# Mutating a minibinder against serine acetyltransferase

The target is serine acetyltransferase from Actinomycetes: MSKPYVSPQISSGRQSSGRPTVLRRHGVEGIGILRRRLRGLDDMLGAYQKRDPAARSKIEILLLYPGVHATLLHRASHSLWMHGLRFTARLLSQVGRHLTGIEIHPGARIGARLVIDHGMGIVIGETAEIGDDVLMYHGVTLGGTAKGHGKRHPTVGNNVLLGCGSTVLGPVTIGDGAQVGAGAVVLHDVPAGQTAVGVPSHLRHR

The starting binder has 70 residues: GDDDDDDDEDKQLKRSLGIVIFLLALENAMAFVELIKKNGGKIDKDMIKASVDYFKAVADLAKEIAKRFR

Predicted starting complex, target first:
């Protein structure tokens, strides 16, 4: 019980195994980081399958769906932006816009499993925040006010539906589970679970 | 229009595969940047090897996809 005689030889043998701990750890960490990123992609592809019954496979979605391409490009542009490479980040964002019709500013923060249906004409501003499990149709604008500093674009919660051609402007919040109707113009917060509809057409007097 | 339908599908497949390969290469680059940050800003041979092995796996996946859509 008071005999730690074993420790010197055991310690020496373990340390002399010729394995740099840093090299082994970083190799394993590299694979783990990559697996995490691939799982995130797989989750997103699965979310597309759930929302589009015509989609046959995750590979089809990966190859053909512009929303997937735009989201993957945005992850890279966001990383460049956060590392201070702002011109390069914006250039990559514009490449994404050209390839997909979807413009996402590199500063935007986007959660997991964003599903973009069609996608052409989407614009997402610099300080926009989008939660998890959002469905967004084509032509949606998450725009900022012309003035102000810092947070000036919308915050979209989890499980939100943004109808096609809707426009959400300013640092308003779209609560969890809310829906924004097609063509709606949203200038104020939408409480969780509520539905905001736009300015419906009305007849002019004759 | 005046092209064979099979030729047009082959061009589209190659373009889609090119986009996907590029996007997966971006994922690898971002993972490598994260690994550099965890290694105190240093790059070593094992980190480079891991990144190269990933890119080889992406190339193998692309070849498998191309075989299935021929």

The site is helical. The target offers a hydrophobic surface, including Leu34, Leu62, Leu63, Leu72, Leu73 and Ala76, alongside the positive charges of Arg36, Arg37 and Arg75. The binder's first helix makes most of the contacts, with support from its second. All structures and outcomes here are computed, not measured. Each step mutates the baseline, the best design so far.

## Step 1: Phe22 to Tyr, Leu24 to Ile, Lys38 to Arg

With phenylalanine 22 to tyrosine, leucine 24 to isoleucine and lysine 38 to arginine, predicted affinity trails the baseline's. The original side chains only graze target Leu73, Leu41 and Glu29, respectively. The variant cannot be placed reliably, so contacts do not explain the cost of these conservative mutations.

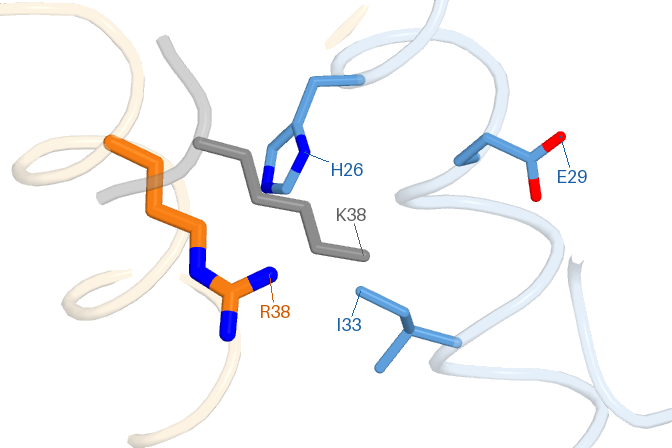
Lysine 38 to arginine, with the old side chain gray, the new one orange, and target His26, Glu29 and Ile33 blue. Throughout, dashed lines are the polar contacts of just the one model drawn; the description keeps to bonds found in a majority of the models.

## Step 2: Ser16 to Arg, Asn28 to Ala, Asp53 to Lys

Serine 16 to arginine, asparagine 28 to alanine and aspartate 53 to lysine make the modelled binder far stickier. Arg16 gives up serine's hydrogen bond to the target Leu63 backbone but lies against both Leu63 and Leu64. Ala28 and Lys53 merely brush the target, while binder Tyr54 gains a hydrogen bond to the target Gly30 backbone. Broader packing and alanine's preference for helices may both help. All three mutations carry forward.

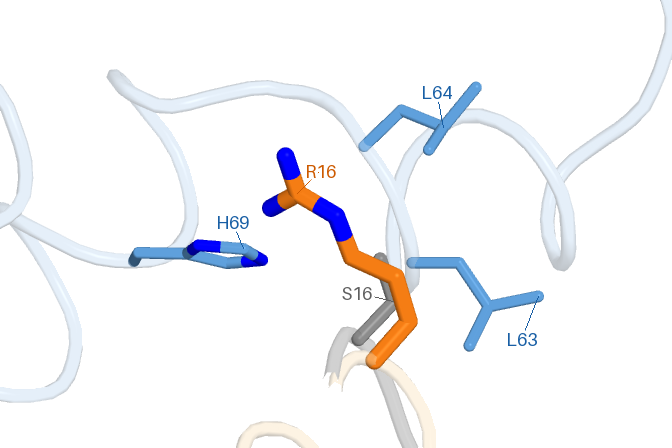
Serine 16 to arginine, beside target Leu63, Leu64 and His69.

## Step 3: Ile19 to Thr, Ala28 to Glu

Versus the baseline, isoleucine 19 to threonine with alanine 28 to glutamate is predicted to bind worse. Thr19 still meets target His69, with less nonpolar surface, and Glu28 still skims target Leu34. Among several shifts elsewhere, binder Glu34 loses its salt bridge to target Arg37 and binder Tyr54 its hydrogen bond, which may outweigh the contacts gained.

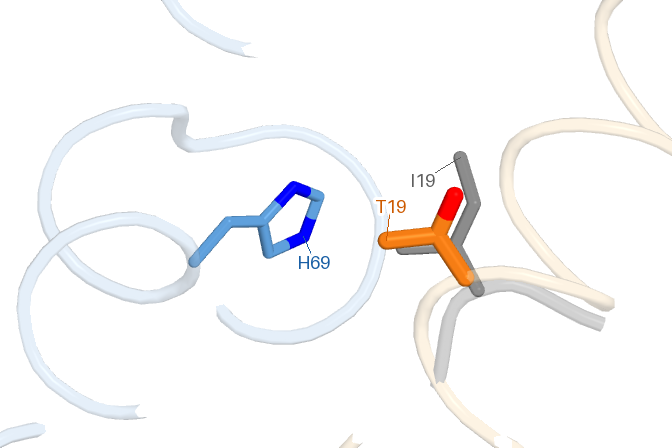
Isoleucine 19 to threonine, beside target His69.

## Step 4: Ala31 to His, Asp44 to Leu

The computed affinity with alanine 31 to histidine and aspartate 44 to leucine falls far below the baseline's. Ala31 normally fits against target Ile33 and Leu34, whereas Asp44, in the binder's loop, hardly reaches target His26. No dependable pose emerges, perhaps because a ring cannot fit where a methyl group sits.

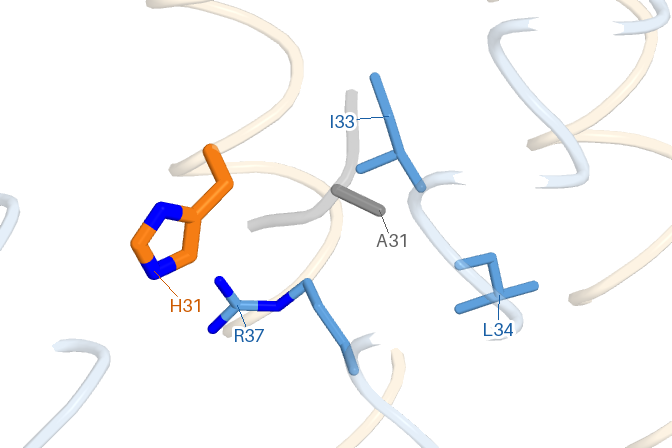
Alanine 31 to histidine, overlaid on the baseline pose near target Ile33, Leu34 and Arg37.

## Step 5: Arg16 to Asn, Ala31 to Pro, Ile65 to Met

Arginine 16 to asparagine, alanine 31 to proline and isoleucine 65 to methionine leave the binder much less sticky in the prediction. Its placement is again uncertain. Proline probably distorts the first helix, though shortening Arg16 could also cost the contact with target Leu64.

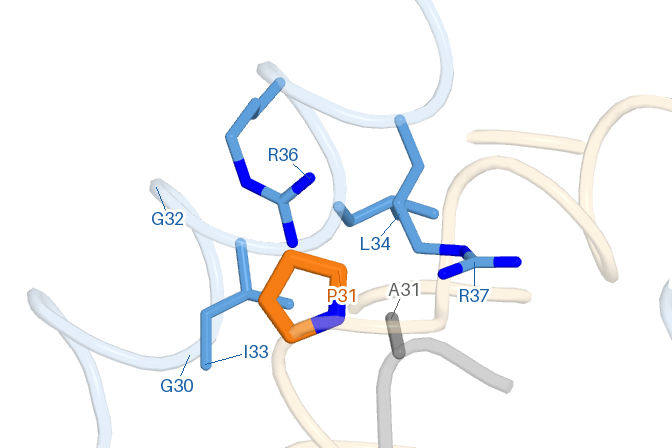
Alanine 31 to proline, overlaid on the baseline pose near target Gly30, Ile33 and Leu34.

## Step 6: Asp44 to Asn, Ala57 to Leu

Aspartate 44 to asparagine with alanine 57 to leucine is expected to bind about as well as the baseline. Leu57 reaches target Leu34 more fully, and Asn44 makes no lasting contact. The extra hydrophobic packing brings no evident net gain, and neither mutation is kept.

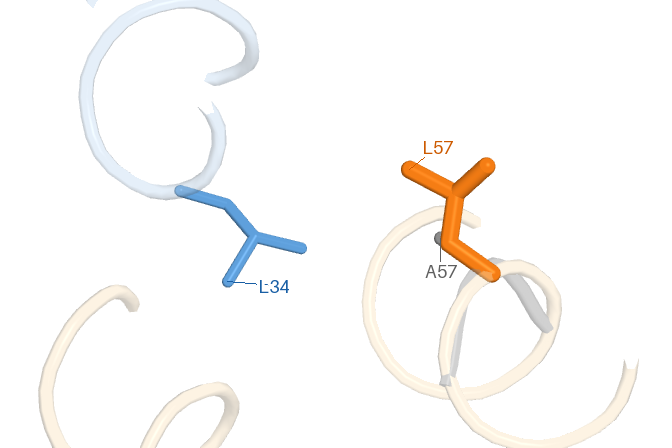
Alanine 57 to leucine, beside target Leu34.

## Step 7: Lys37 to Glu, Met47 to Val

The predicted affinity conferred by lysine 37 to glutamate and methionine 47 to valine exceeds the baseline's. Glu37 hydrogen-bonds to target His83, which the baseline's lysine only brushes, and a carboxylate may also suit this arginine-rich site. Position 47 has no persistent contact before or after, though an indirect effect is possible. Both mutations join the baseline.

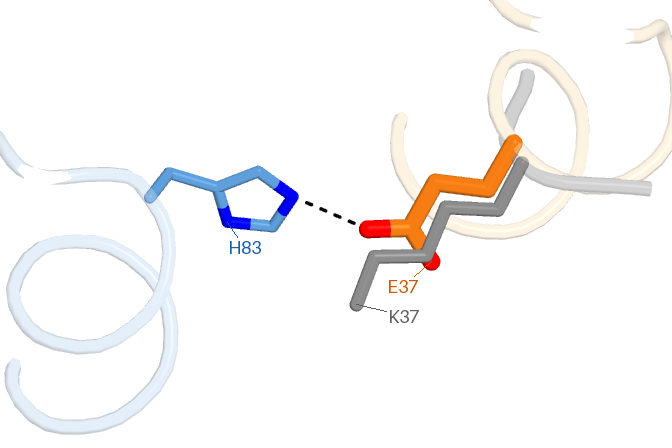
Lysine 37 to glutamate, beside target His83.

## Step 8: Glu27 to Gln, Ala31 to Gln, Glu37 to Arg

Glutamate 27 to glutamine, alanine 31 to glutamine and glutamate 37 to arginine render the modelled binder far less sticky. There is no trustworthy pose, and each mutation is suspect. Gln27 lacks the charge that pairs with target Arg37, Gln31 may crowd target Ile33 and Leu34, and the partner of target His83 has its charge reversed.

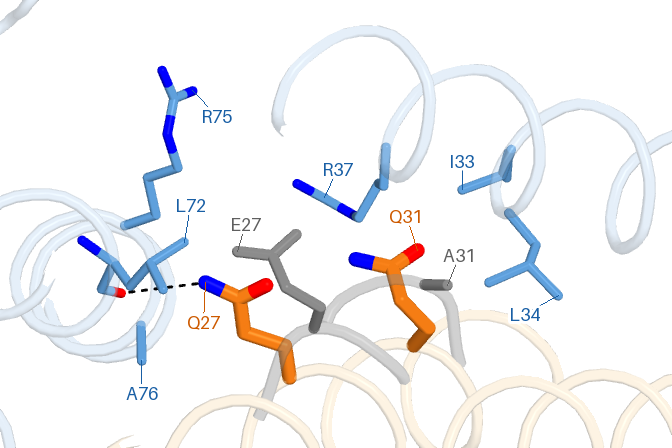
Glutamate 27 and alanine 31 to glutamine, near target Ile33, Leu34, Arg37 and Arg75.

## Step 9: Arg16 to His, Ala28 to Glu

Against the baseline, arginine 16 to histidine with alanine 28 to glutamate is predicted to bind far worse. His16 retains target Leu63 and Leu64, and Glu28 still grazes target Leu34, so the contacts offer no explanation. Glu28 has now appeared in two setbacks, though never alone.

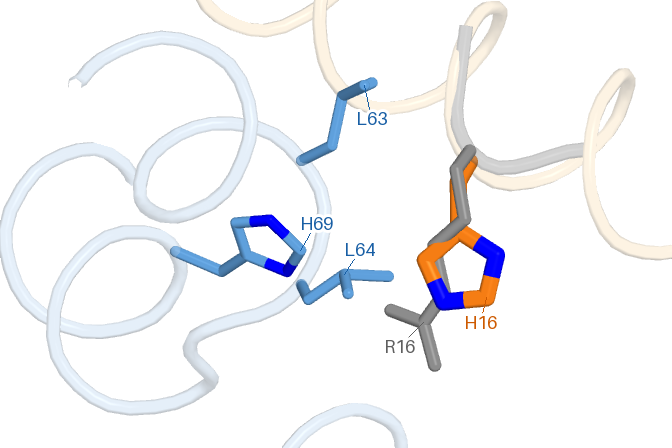
Arginine 16 to histidine, beside target Leu63, Leu64 and His69.

## Step 10: Met30 to Gln, Tyr54 to Asp

With methionine 30 to glutamine and tyrosine 54 to aspartate, computed affinity surpasses the baseline's. Gln30 preserves the packing against target Arg37, Arg75 and Ala76 and adds a hydrogen bond to that Arg37. Asp54 stays on target Leu34 but loses tyrosine's contacts with target Gly30. The new bond or the added negative charge may account for the gain, and both mutations are kept.

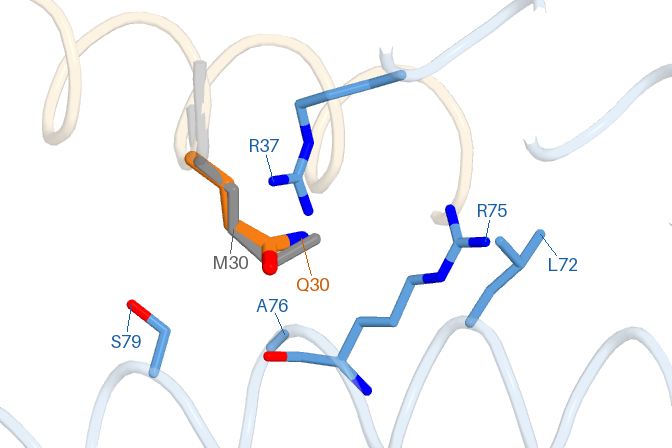
Methionine 30 to glutamine, among target Arg37, Arg75 and Ala76.

## Step 11: Asp54 to Asn, Arg70 to Gln

Aspartate 54 to asparagine and arginine 70 to glutamine leave predicted stickiness about unchanged. Asn54 restores the hydrogen bond to the target Gly30 backbone, while binder position 70 remains without a stable partner. Neither that bond nor the charge at 54 looks decisive, and the baseline stands.

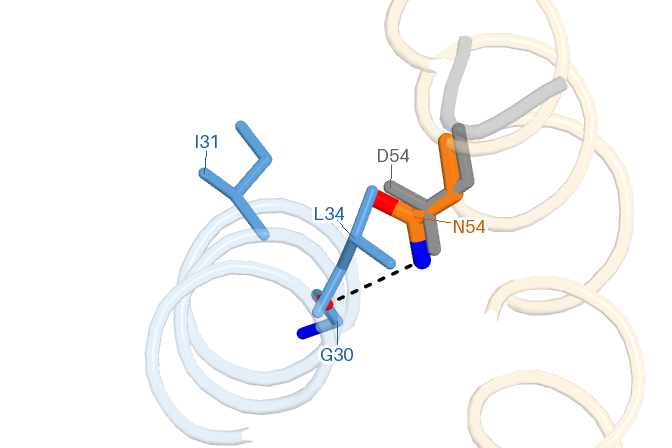
Aspartate 54 to asparagine, beside target Gly30, Ile31 and Leu34.

## Step 12: Val20 to Thr, Leu35 to Asn, Ile65 to Val

Versus the baseline, valine 20 to threonine, leucine 35 to asparagine and isoleucine 65 to valine give weaker modelled binding. Thr20 brings a hydroxyl to target Leu62 and Leu63, and Asn35 loses leucine's packing against target His26 and Gly30. Target Leu63 gains binder Val65 but loses binder Arg16. Poorer hydrophobic contact is the likely cost.

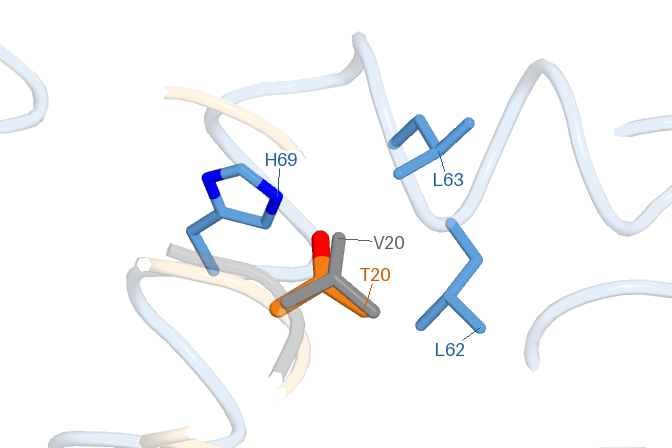
Valine 20 to threonine, beside target Leu62, Leu63 and His69.

## Step 13: Gln30 to Met, Phe69 to Tyr

The expected affinity with glutamine 30 to methionine and phenylalanine 69 to tyrosine roughly equals the baseline's. Met30 trades the hydrogen bond to target Arg37 for contact with target Ser79, and Tyr69 reaches target Ile59 as well as Leu63. Either the bond matters little or the added packing compensates. Neither mutation is retained.

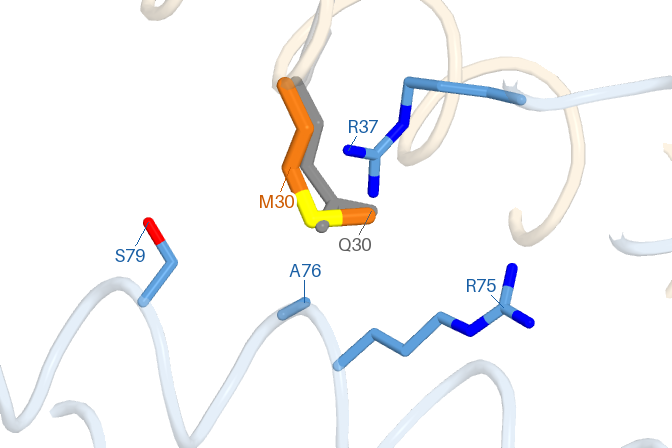
Glutamine 30 to methionine, among target Arg37, Arg75, Ala76 and Ser79.

## Step 14: Arg16 to Thr, Ile19 to Leu

Arginine 16 to threonine and isoleucine 19 to leucine make the modelled binder about as sticky as before. Thr16 keeps target Leu63 but not Leu64, Leu19 stays on target His69, and binder Ile65 settles against target Leu63. Arginine appears replaceable in this combination, but the baseline holds.

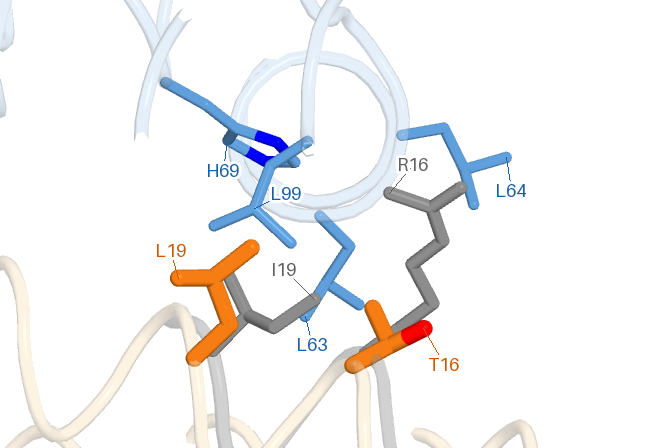
Arginine 16 to threonine and isoleucine 19 to leucine, near target Leu63, Leu64 and His69.

## Step 15: Gln30 to Val, Phe69 to Leu

Glutamine 30 to valine with phenylalanine 69 to leucine is predicted to bind much like the baseline. Val30 rests against target Arg37, Ala76 and Ser79 without a hydrogen bond. Leu69 still covers target Leu63, whose backbone now bonds to binder Arg16. Both positions seem tolerant, and the baseline is unchanged.

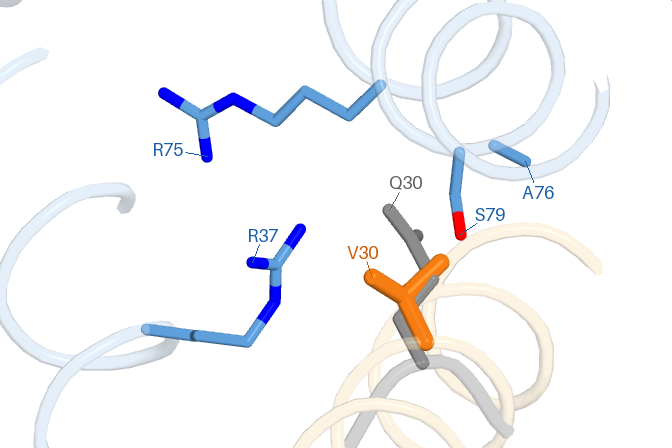
Glutamine 30 to valine, among target Arg37, Arg75, Ala76 and Ser79.

## Step 16: Leu26 to Met, Lys38 to Asp

Computed affinity with leucine 26 to methionine and lysine 38 to aspartate is about level with the baseline's. Met26 touches target Leu73 as well as Ala76, while Asp38 forfeits the salt bridge to target Glu29. The effects may cancel or both be small, and the pair is set aside.

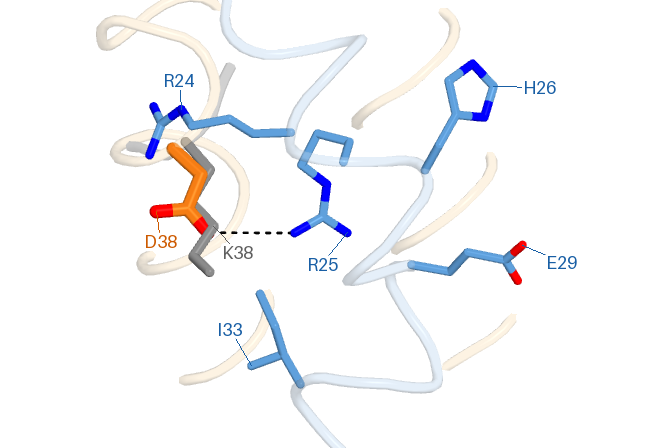
Lysine 38 to aspartate, near target Arg24, Arg25, Glu29 and Ile33.

## Step 17: Val20 to Leu, Phe22 to Val, Asn39 to Leu

Valine 20 to leucine, phenylalanine 22 to valine and asparagine 39 to leucine sharply reduce predicted stickiness. Leu20 keeps target Leu62 and Leu63, and Leu39 gains target His26, but Val22 no longer reaches target Leu73. Binder Ala31 and Arg68 also part from target Ile33 and Ile59, respectively. Extra bulk at 20 or the missing ring at 22 may shift how the helices sit.

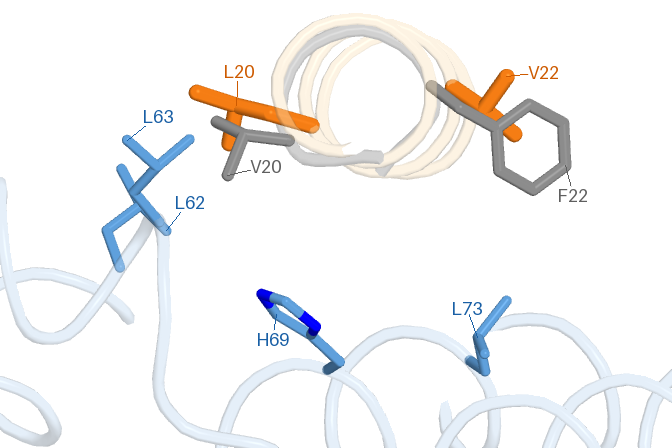
Valine 20 to leucine and phenylalanine 22 to valine, near target Leu62, Leu63, His69 and Leu73.

## The final design and what the target favors

The best design comes from step 10: GDDDDDDDEDKQLKRRLGIVIFLLALEAAQAFVELIEKNGGKIDKDVIKASVKDFKAVADLAKEIAKRFR

It carries Arg16, Ala28, Gln30, Glu37, Val47, Lys53 and Asp54. Its interface is confidently modelled, and it is predicted to bind far better than the start.

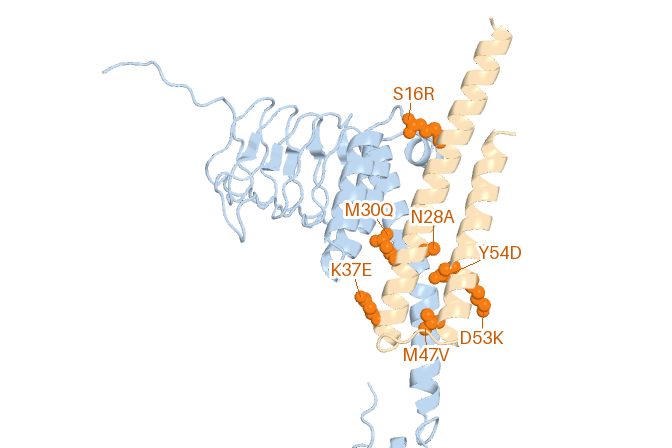
The final complex, with the target pale blue, the binder pale orange and the mutated side chains as orange spheres.

The predictions favor a first helix that is hydrophobic along one stretch and acidic along the next. Binder Ile19, Val20, Leu23 and Leu26 cover the target from Leu62 to Ala76, with binder Arg16 and Phe69 also meeting target Leu63. Binder Glu27 and Glu34 pair with the target's arginines, and Glu37 bonds to target His83. Among these acids, a small Ala31 fits against target Ile33 and Leu34, and a nonpolar Leu35 against target His26 and Gly30. Binder positions 30, 54 and 69 accept several side chains.

Because the mutations come in groups, the cautions are inferences. The predictions disfavor bulk or proline at binder position 31, glutamate at 28, polar replacements at 20 and 35, replacing Phe22, and removing the acids at 27 and 37.